# Editing a nanobody against a DUF4326 domain-containing protein

The target is a DUF4326 domain-containing protein: MSERVQLRRARGWRKPEHTIIVSRPSRWGNPYPVRVYGRNQALRLYAEHLRQHPHVCSAIREELAGRNLACWCRLDEPCHADLLLCVARGIPLDALLDKPGEDEV

The starting nanobody, numbered sequentially along its chain, is: QVQLVESGGGLVQAGGSLRLSCAASGFTLRGRYVAWFRRAPGKEREFVAAIDPDGITTFYTDSVKGRFTISRDHAKNTVSLQMNSLRPEDTAVYYCATHYKFSDDAYWGQGTRVTVSA

Predicted structure:
Amino acid sequence: MSERVQLRRARGWRKPEHTIIVSRPSRWGNPYPVRVYGRNQALRLYAEHLRQHPHVCSAIREELAGRNLACWCRLDEPCHADLLLCVARGIPLDALLDKPGEDEV
Amino acid sequence: QVQLVESGGGLVQAGGSLRLSCAASGFTLRGRYVAWFRRAPGKEREFVAAIDPDGITTFYTDSVKGRFTISRDHAKNTVSLQMNSLRPEDTAVYYCATHYKFSDDAYWGQGTRVTVSA
Repeated sequence: MSERVQLRRARGWRKPEHTIIVSRPSRWGNPYPVRVYGRNQALRLYAEHLRQHPHVCSAIREELAGRNLACWCRLDEPCHADLLLCVARGIPLDALLDKPGEDEV
Repeated sequence: QVQLVESGGGLVQAGGSLRLSCAASGFTLRGRYVAWFRRAPGKEREFVAAIDPDGITTFYTDSVKGRFTISRDHAKNTVSLQMNSLRPEDTAVYYCATHYKFSDDAYWGQGTRVTVSA
């Protein structure tokens, strides 16, 4: 079952099997830095990039499907790895791009 | 040495148009994402539009879609924001920012003021 994995710097920590690193400088990294755009906008920009580039989406399905995706982001915060998992599973990106409810934080 | 300079701001009546320019000196915009942000009085900076390094993928915040067009000119080393059908709520200082793919570092301009009167 494909999931997000948080990369760790702890001594002895190893990446689980069937896990691909998707943080930069990986080709799967988010090119829109959170420091420039803020987290929500960086994810919206990457999601729109994926929508406009079907070839990239095809590569995600071919190479990332069935794999866990590792990134430095905390598991309790939104991450571009969530977008990659959605594309690999065939789930619409719109389900992830809304803020957690317009009435929330 | 290394600068981004916004220009083209000014006073315009509602329904009018302005064209903003973001010019880089001391470095090239080639290979860089470029974005426009704006800050209205008393509000936080908000994203307006962005364009990828090759000029194919463009992005707009919802409130400007259909009215604003971002474009780049590699020969002039500039990025422009064509703003049509301007509204008083578009009044803000407009900033451009640029970064390389996967870079956390960004260059920011000093801003150009746009005032839209009713």

All structures and binding outcomes here come from computing and judging modelled interfaces, and none is measured.

## p.Thr57Ser

Is the p.Thr57Ser variant worse at binding than the starting design, our template? Yes, it is predicted to be far worse.

The binder's Thr57, in CDR2, only grazes the target's Gln52 and His53. Serine keeps the hydroxyl and gives up a methyl group, yet the nanobody can no longer be placed reliably on the target. Threonine's branching may help shape this stretch of the chain, but such faint contacts do not explain so large a loss. Thr57 stays.

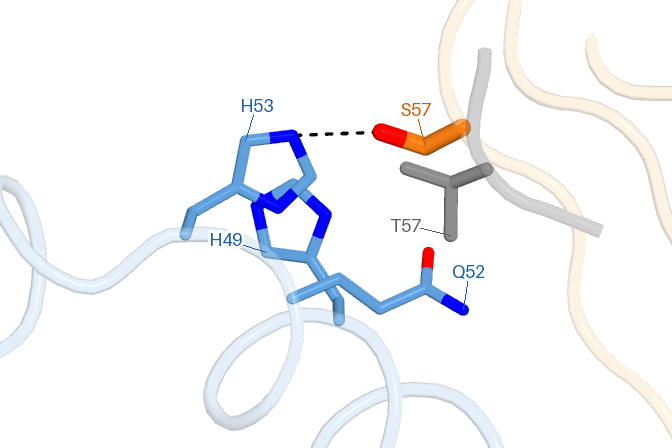
The p.Thr57Ser edit, with the old side chain in gray, the new one in orange, and the target's His49, Gln52 and His53 in blue. In every panel, a dashed line is a polar contact in that particular model; some don't hold up in repeat predictions, and the text doesn't count them.

## p.Ala35Met

Does p.Ala35Met reduce how well the binder holds onto the target? Yes, the predicted hold is greatly reduced.

Ala35, in the binder's CDR1, rests its methyl group against the target's Tyr37. Methionine is also nonpolar but much longer, and with it no convincing complex emerges. A reasonable inference is that the tyrosine ring leaves little spare room here. The template keeps its alanine.

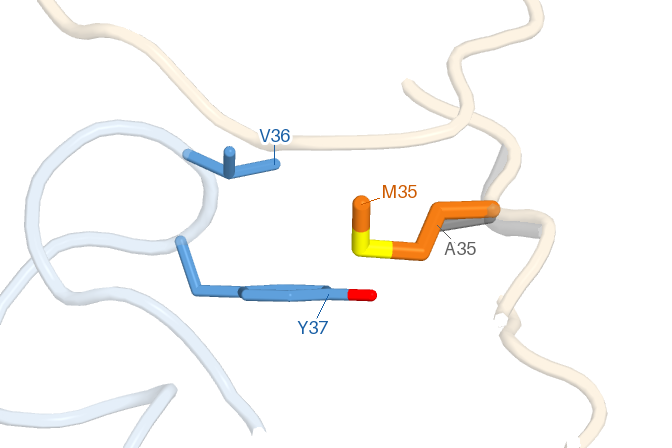
The p.Ala35Met variant laid onto the template's pose, beside the target's Val36 and Tyr37.

## p.Ala35Leu

Can you tell me whether p.Ala35Leu damages the interface? Yes, binding is expected to suffer badly.

Leucine reaches less far than methionine, but its forked end is still much bulkier than the alanine that meets the target's Tyr37. The modelled binding arrangement again becomes uncertain. Extra hydrophobic surface helps only where it fits, and here it probably does not, so the edit is dropped.

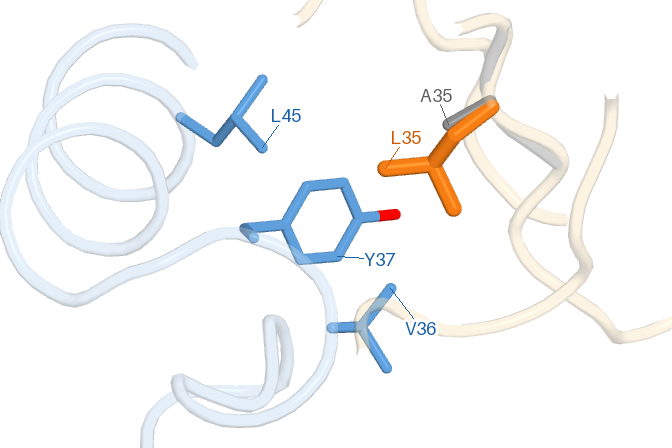
The p.Ala35Leu variant superimposed on the template's pose, with the target's Val36, Tyr37 and Leu45.

## p.His99Met

If p.His99Met is made, would you call the result a stronger or weaker binder? Much weaker, by prediction.

His99, in the binder's CDR3, lies against the target's Pro33, Val36 and Tyr37, and also forms a hydrogen bond to that tyrosine. Methionine could supply nonpolar contact, but it has neither the flat ring nor the hydrogen-bonding nitrogens. The variant finds no dependable position on the target, which suggests that the shape, the bond or both matter. His99 remains.

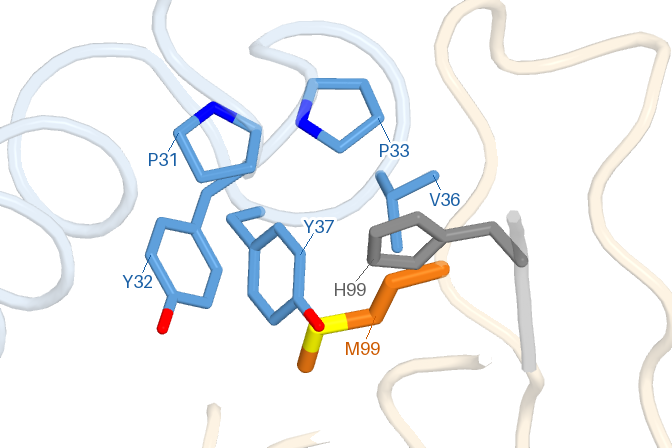
The p.His99Met variant laid onto the template's pose, among the target's Pro33, Val36 and Tyr37.

## p.Ala106Asp

Suppose you are deciding whether to order the p.Ala106Asp variant: does it bind better or worse than the template? Worse; predicted binding drops steeply.

The binder's Ala106, in CDR3, makes only glancing contact with the target's Val36. Aspartate brings more bulk and a charge toward that nonpolar side chain, and the complex is no longer modelled with confidence. Crowding or the cost of stripping water from a carboxylate could be responsible, though the original contact is too slight to settle it. The template is unchanged.

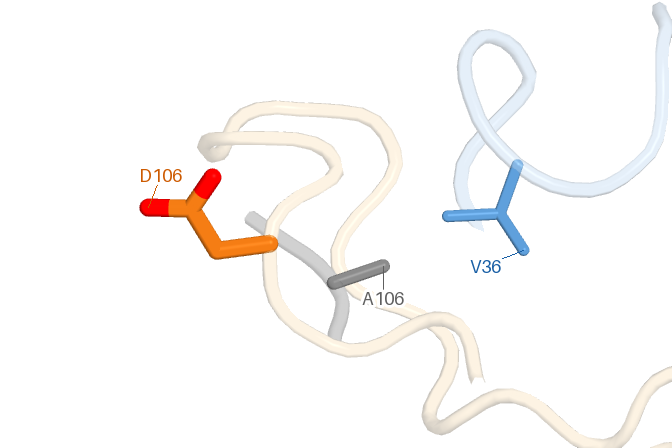
The p.Ala106Asp variant overlaid on the template's pose, near the target's Val36.

## p.Lys101Glu

Is the p.Lys101Glu variant a poorer binder than the template? Yes, it is computed to be far poorer.

Lys101, in the binder's CDR3, leans on the target's Pro31 and has no salt bridge across the interface. Glutamate reverses the charge, and no trustworthy bound structure results. Perhaps a carboxylate is unwelcome beside the nonpolar proline ring, but that does not show that a positive charge is needed. The edit is set aside.

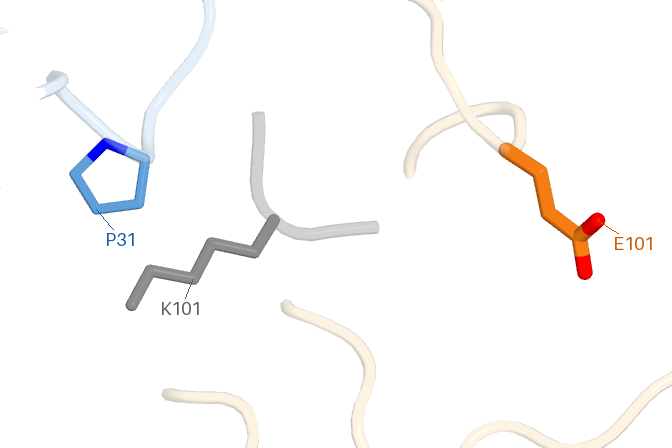
The p.Lys101Glu variant laid onto the template's pose, next to the target's Pro31.

## p.Ala35Ile

May I ask whether p.Ala35Ile loosens the binder's grip? Yes, the modelled grip is far looser.

Isoleucine branches right next to the backbone, where the binder's alanine presents just a methyl group to the target's Tyr37. As with methionine and leucine, the nanobody's placement becomes doubtful. When differently shaped hydrophobic side chains all fare this badly, size is the likeliest common cause. Ala35 stays.

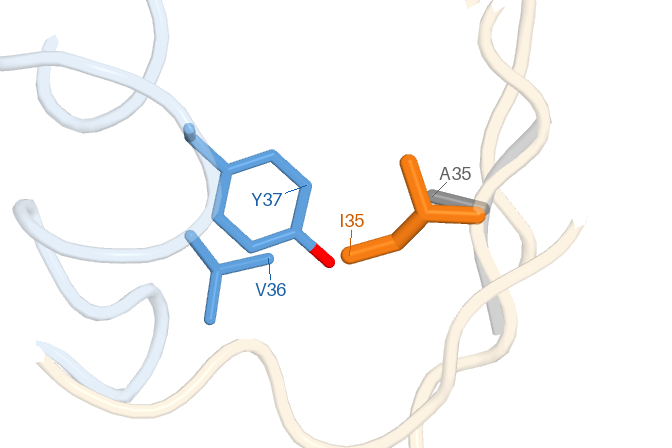
The p.Ala35Ile variant superimposed on the template's pose, with the target's Val36 and Tyr37.

## p.His99Val

Would you say that p.His99Val harms the interface? Yes, the prediction is of severe harm.

Valine is shorter than the binder's histidine, so it would probably struggle to span the target's Pro33, Val36 and Tyr37, and its side chain cannot hydrogen-bond to the tyrosine. This remains an inference, because the variant yields no reliable complex to inspect. The template keeps His99.

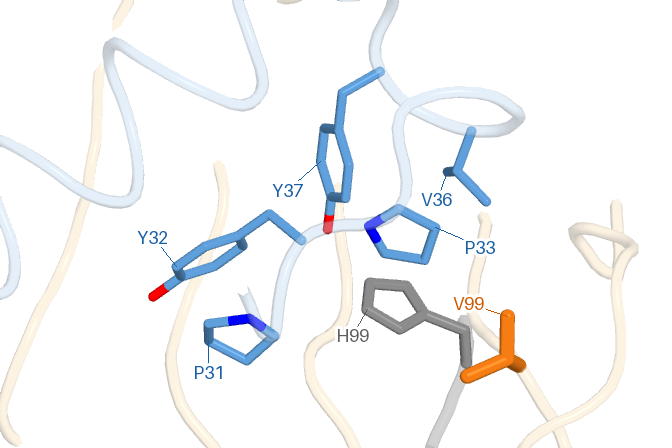
The p.His99Val variant overlaid on the template's pose, facing the target's Pro33, Val36 and Tyr37.

## p.His99Ile

With p.His99Ile in place, do you expect a stronger or a weaker binder? A far weaker one is predicted.

Isoleucine offers more hydrocarbon than valine to the target's Pro33, Val36 and Tyr37, but the binding geometry is still unresolved. None of these nonpolar replacements stands in for the binder's histidine, so it seems that grease alone is insufficient where a ring and a hydrogen bond used to be. This edit is dropped too.

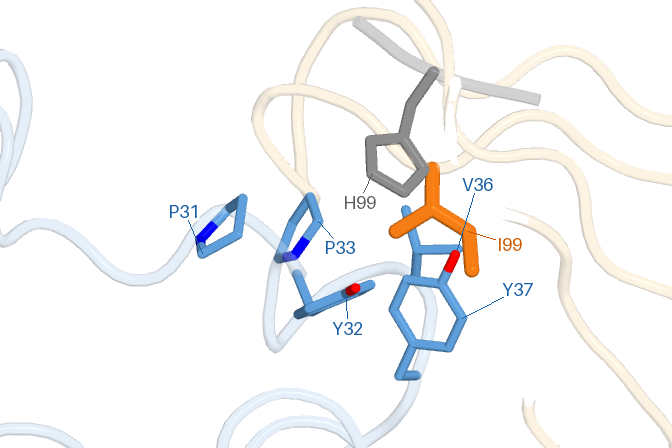
The p.His99Ile variant laid onto the template's pose, with the target's Pro31, Tyr32, Pro33, Val36 and Tyr37.

## p.Lys101Thr

If you are weighing an order for the p.Lys101Thr variant, should you expect better or worse binding than the template's? Better; predicted binding improves greatly.

The binder's Thr101 touches the target's Pro31 just as lysine does, and the gains appear elsewhere. The binder's Asp52 now hydrogen-bonds to the target's Tyr32, the backbone of its Thr58 bonds to the target's Gln52, and its Phe102 reaches the target's Pro25.

A short, uncharged, branched side chain may suit the proline better than either lysine or glutamate, letting CDR3 settle and CDR2 draw closer. An edit can thus matter well beyond its own contacts. This variant becomes the template.

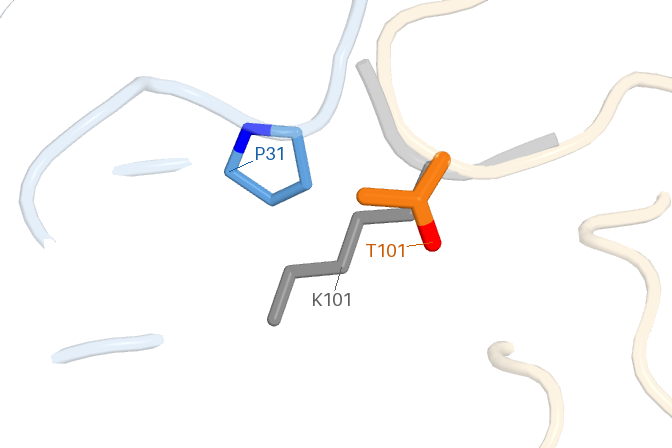
The p.Lys101Thr edit beside the target's Pro31.

## p.Asp104Gln

Is the p.Asp104Gln variant worse at binding than the template, which now carries Thr101? Yes, far worse in the prediction.

Asp104, in the binder's CDR3, forms a salt bridge with the target's Arg24 and sits against its Arg35. Glutamine is polar but longer and neutral, and it leaves the nanobody without a well-defined bound position. A negative charge plausibly matters next to these arginines. Asp104 is retained.

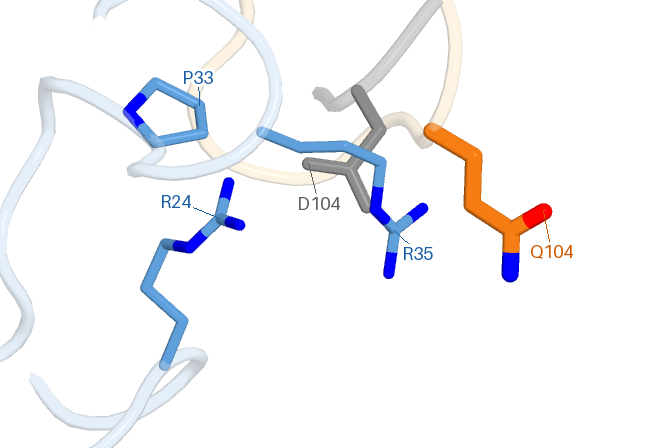
The p.Asp104Gln edit with the target's Arg24, Pro33 and Arg35.

## p.Asp52Glu

Does p.Asp52Glu weaken the binder's hold? No, the computed hold is about the same.

Asp52, in the binder's CDR2, both touches and hydrogen-bonds to the target's Tyr32. Glutamate carries the same charge on a longer arm, preserves those interactions and adds a hydrogen bond to the target's His49. The added bond brings no clear benefit, possibly because a more flexible side chain costs more to hold still. The template keeps aspartate.

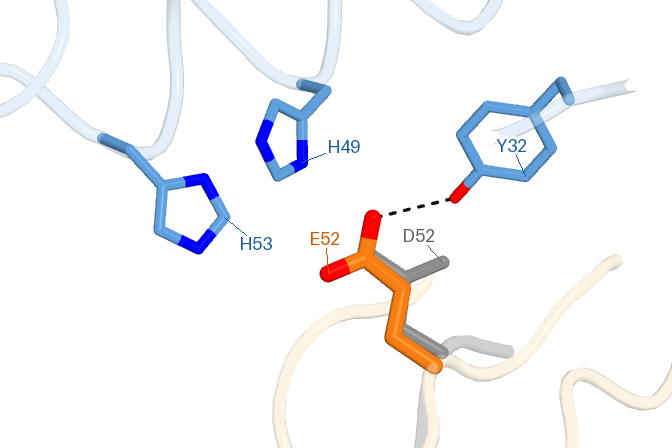
The p.Asp52Glu edit with the target's Tyr32, His49 and His53.

## p.Ala106Met

Can you judge whether p.Ala106Met damages the interface? Yes, binding is expected to suffer heavily.

Methionine makes real contact with the target's Val36, which the binder's alanine merely brushes, and the binder's Thr57 gains contact with the target's Gln52. But hydrogen bonds present in the template disappear: from the binder's Thr57 to the target's His53, from its Thr58 backbone to the target's Gln52, and between the backbones of its Phe102 and the target's Pro31.

The larger side chain may nudge the whole nanobody out of position. Together with the aspartate result, this argues for a small residue, and Ala106 stays.

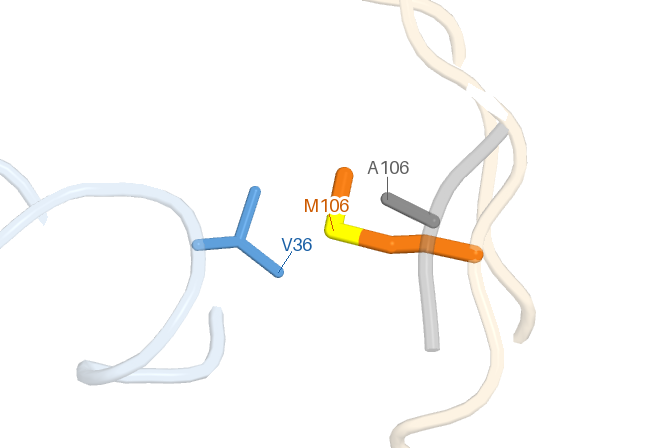
The p.Ala106Met edit next to the target's Val36.

## p.Phe59Trp

Would you call the result of p.Phe59Trp a stronger or weaker binder? Much weaker, as modelled.

Phe59, in the binder's CDR2, nestles between the target's Tyr32 and the helical residues Leu45, Glu48 and His49. Tryptophan, though larger, keeps only Leu45 and Glu48. Nearby, the binder's Thr57 loses its contact and hydrogen bond with the target's His53, and its Thr58 loses the backbone bond to the target's Gln52. The wider ring probably fits poorly and lifts this part of CDR2 away, and it is not kept.

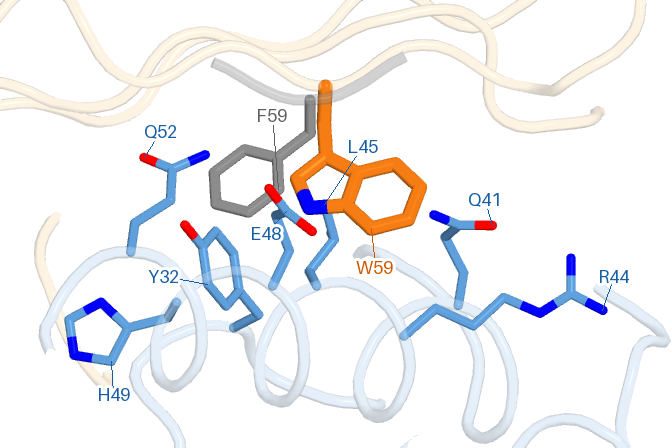
The p.Phe59Trp edit among the target's Tyr32, Leu45, Glu48, His49 and Gln52.

## p.Tyr33His

Imagine ordering the p.Tyr33His variant: does it bind better or worse than the template? Better; predicted binding improves.

Tyr33, in the binder's CDR1, contacts the target's Pro31 and Tyr32, whereas histidine contacts only Tyr32. The smaller ring may sit more comfortably against this target loop, but the contacts alone do not account for the gain. His33 joins Thr101 in the template.

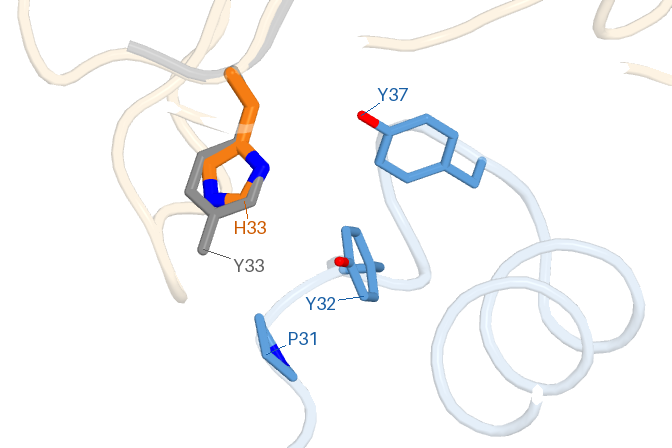
The p.Tyr33His edit with the target's Pro31, Tyr32 and Tyr37.

## p.Asp104Ile

Does the p.Asp104Ile variant bind less well than this updated template? Yes, it is predicted to be worse.

The binder's Ile104 still lies against the target's Arg35, but a hydrocarbon cannot replace aspartate's salt bridge to the target's Arg24. As with glutamine, the missing charge is the likely cause. The drop is smaller this time, although the templates differ, which limits the comparison. Aspartate stays.

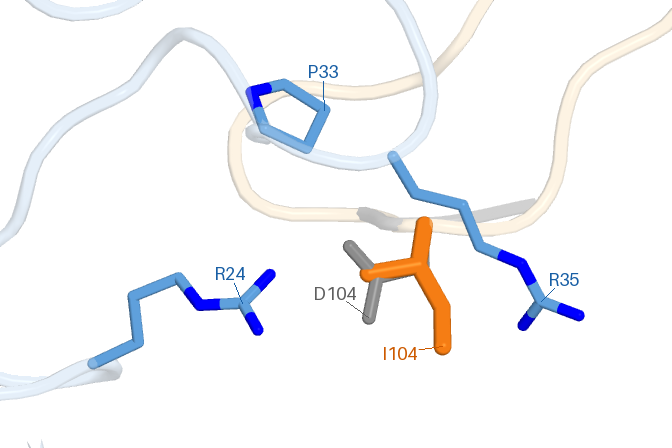
The p.Asp104Ile edit near the target's Arg24, Pro33 and Arg35.

## p.Asp104Phe

Might p.Asp104Phe reduce how firmly the binder holds on? Yes, the predicted hold is reduced.

Phenylalanine rests against the target's Arg24, but the salt bridge and the contact with its Arg35 are gone. So is the backbone hydrogen bond between the binder's Phe102 and the target's Pro31. Aromatic rings can pair favorably with arginine, yet here that appears to be a poor trade for an opposite charge. The edit is not carried forward.

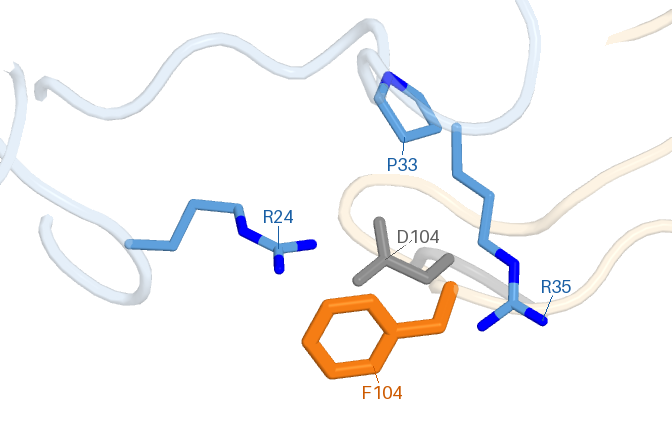
The p.Asp104Phe edit beside the target's Arg24, Pro33 and Arg35.

## p.Ser103Glu

Could you tell me whether p.Ser103Glu hurts the interface? No, binding is expected to stay about level.

Ser103, in the binder's CDR3, only skims the target's Arg24, Pro33 and Val36, and glutamate does the same. No salt bridge to Arg24 appears, which suggests that an acid needs suitable geometry as well as a nearby arginine to help. The template keeps serine.

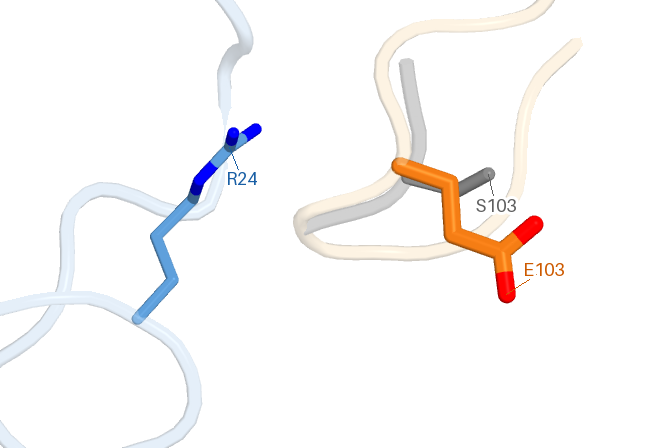
The p.Ser103Glu edit near the target's Arg24.

## The design with p.Tyr33His and p.Lys101Thr

The best design overall carries p.Tyr33His and p.Lys101Thr. Its interface is modelled with confidence, and it is predicted to bind far better than the starting nanobody.

Its sequence is: QVQLVESGGGLVQAGGSLRLSCAASGFTLRGRHVAWFRRAPGKEREFVAAIDPDGITTFYTDSVKGRFTISRDHAKNTVSLQMNSLRPEDTAVYYCATHYTFSDDAYWGQGTRVTVSA

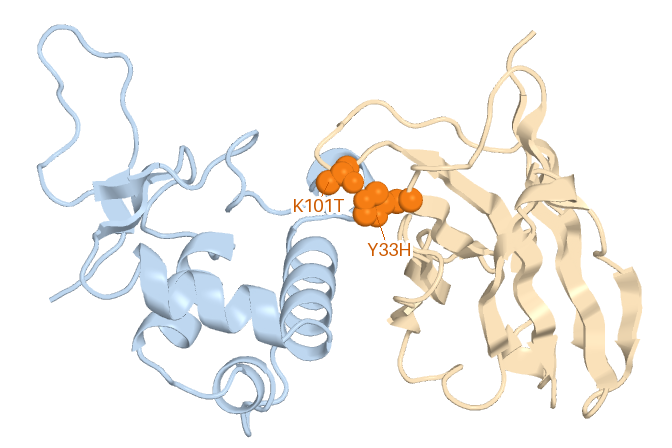
The whole final complex, with the target in pale blue, the binder in pale orange, and the side chains from p.Tyr33His and p.Lys101Thr as orange spheres.

## What does this target want from a binder?

Around the target's Tyr37, the predictions favor a close fit: a tiny alanine at binder position 35 and a hydrogen-bonding histidine at 99. The binder's framework residues Phe37 and Phe47 complete this patch, although no edit tests them.

Along the target's loop from Arg24 to Tyr32, they favor a compact, neutral threonine at binder position 101, histidine over tyrosine at 33, and aspartate at 104 for the salt bridge. The binder's Phe102, also untested, adds close contact and backbone hydrogen bonds there.

Toward the target's Tyr32 and its stretch from Leu45 to His53, they favor phenylalanine at binder position 59, threonine at 57 and either acid at 52. In the final model, the binder's Asp52 bonds to both Tyr32 and His49 of the target, while its Thr57 and Thr58 bond to the target's His53 and Gln52, respectively.

The predictions tolerate glutamate at binder position 103, but argue against added bulk at 35, 59 or 106, aliphatic side chains at 99, serine at 57, glutamate at 101 and loss of the charge at 104. They favor side chains that fit the available room and leave the surrounding hydrogen bonds intact.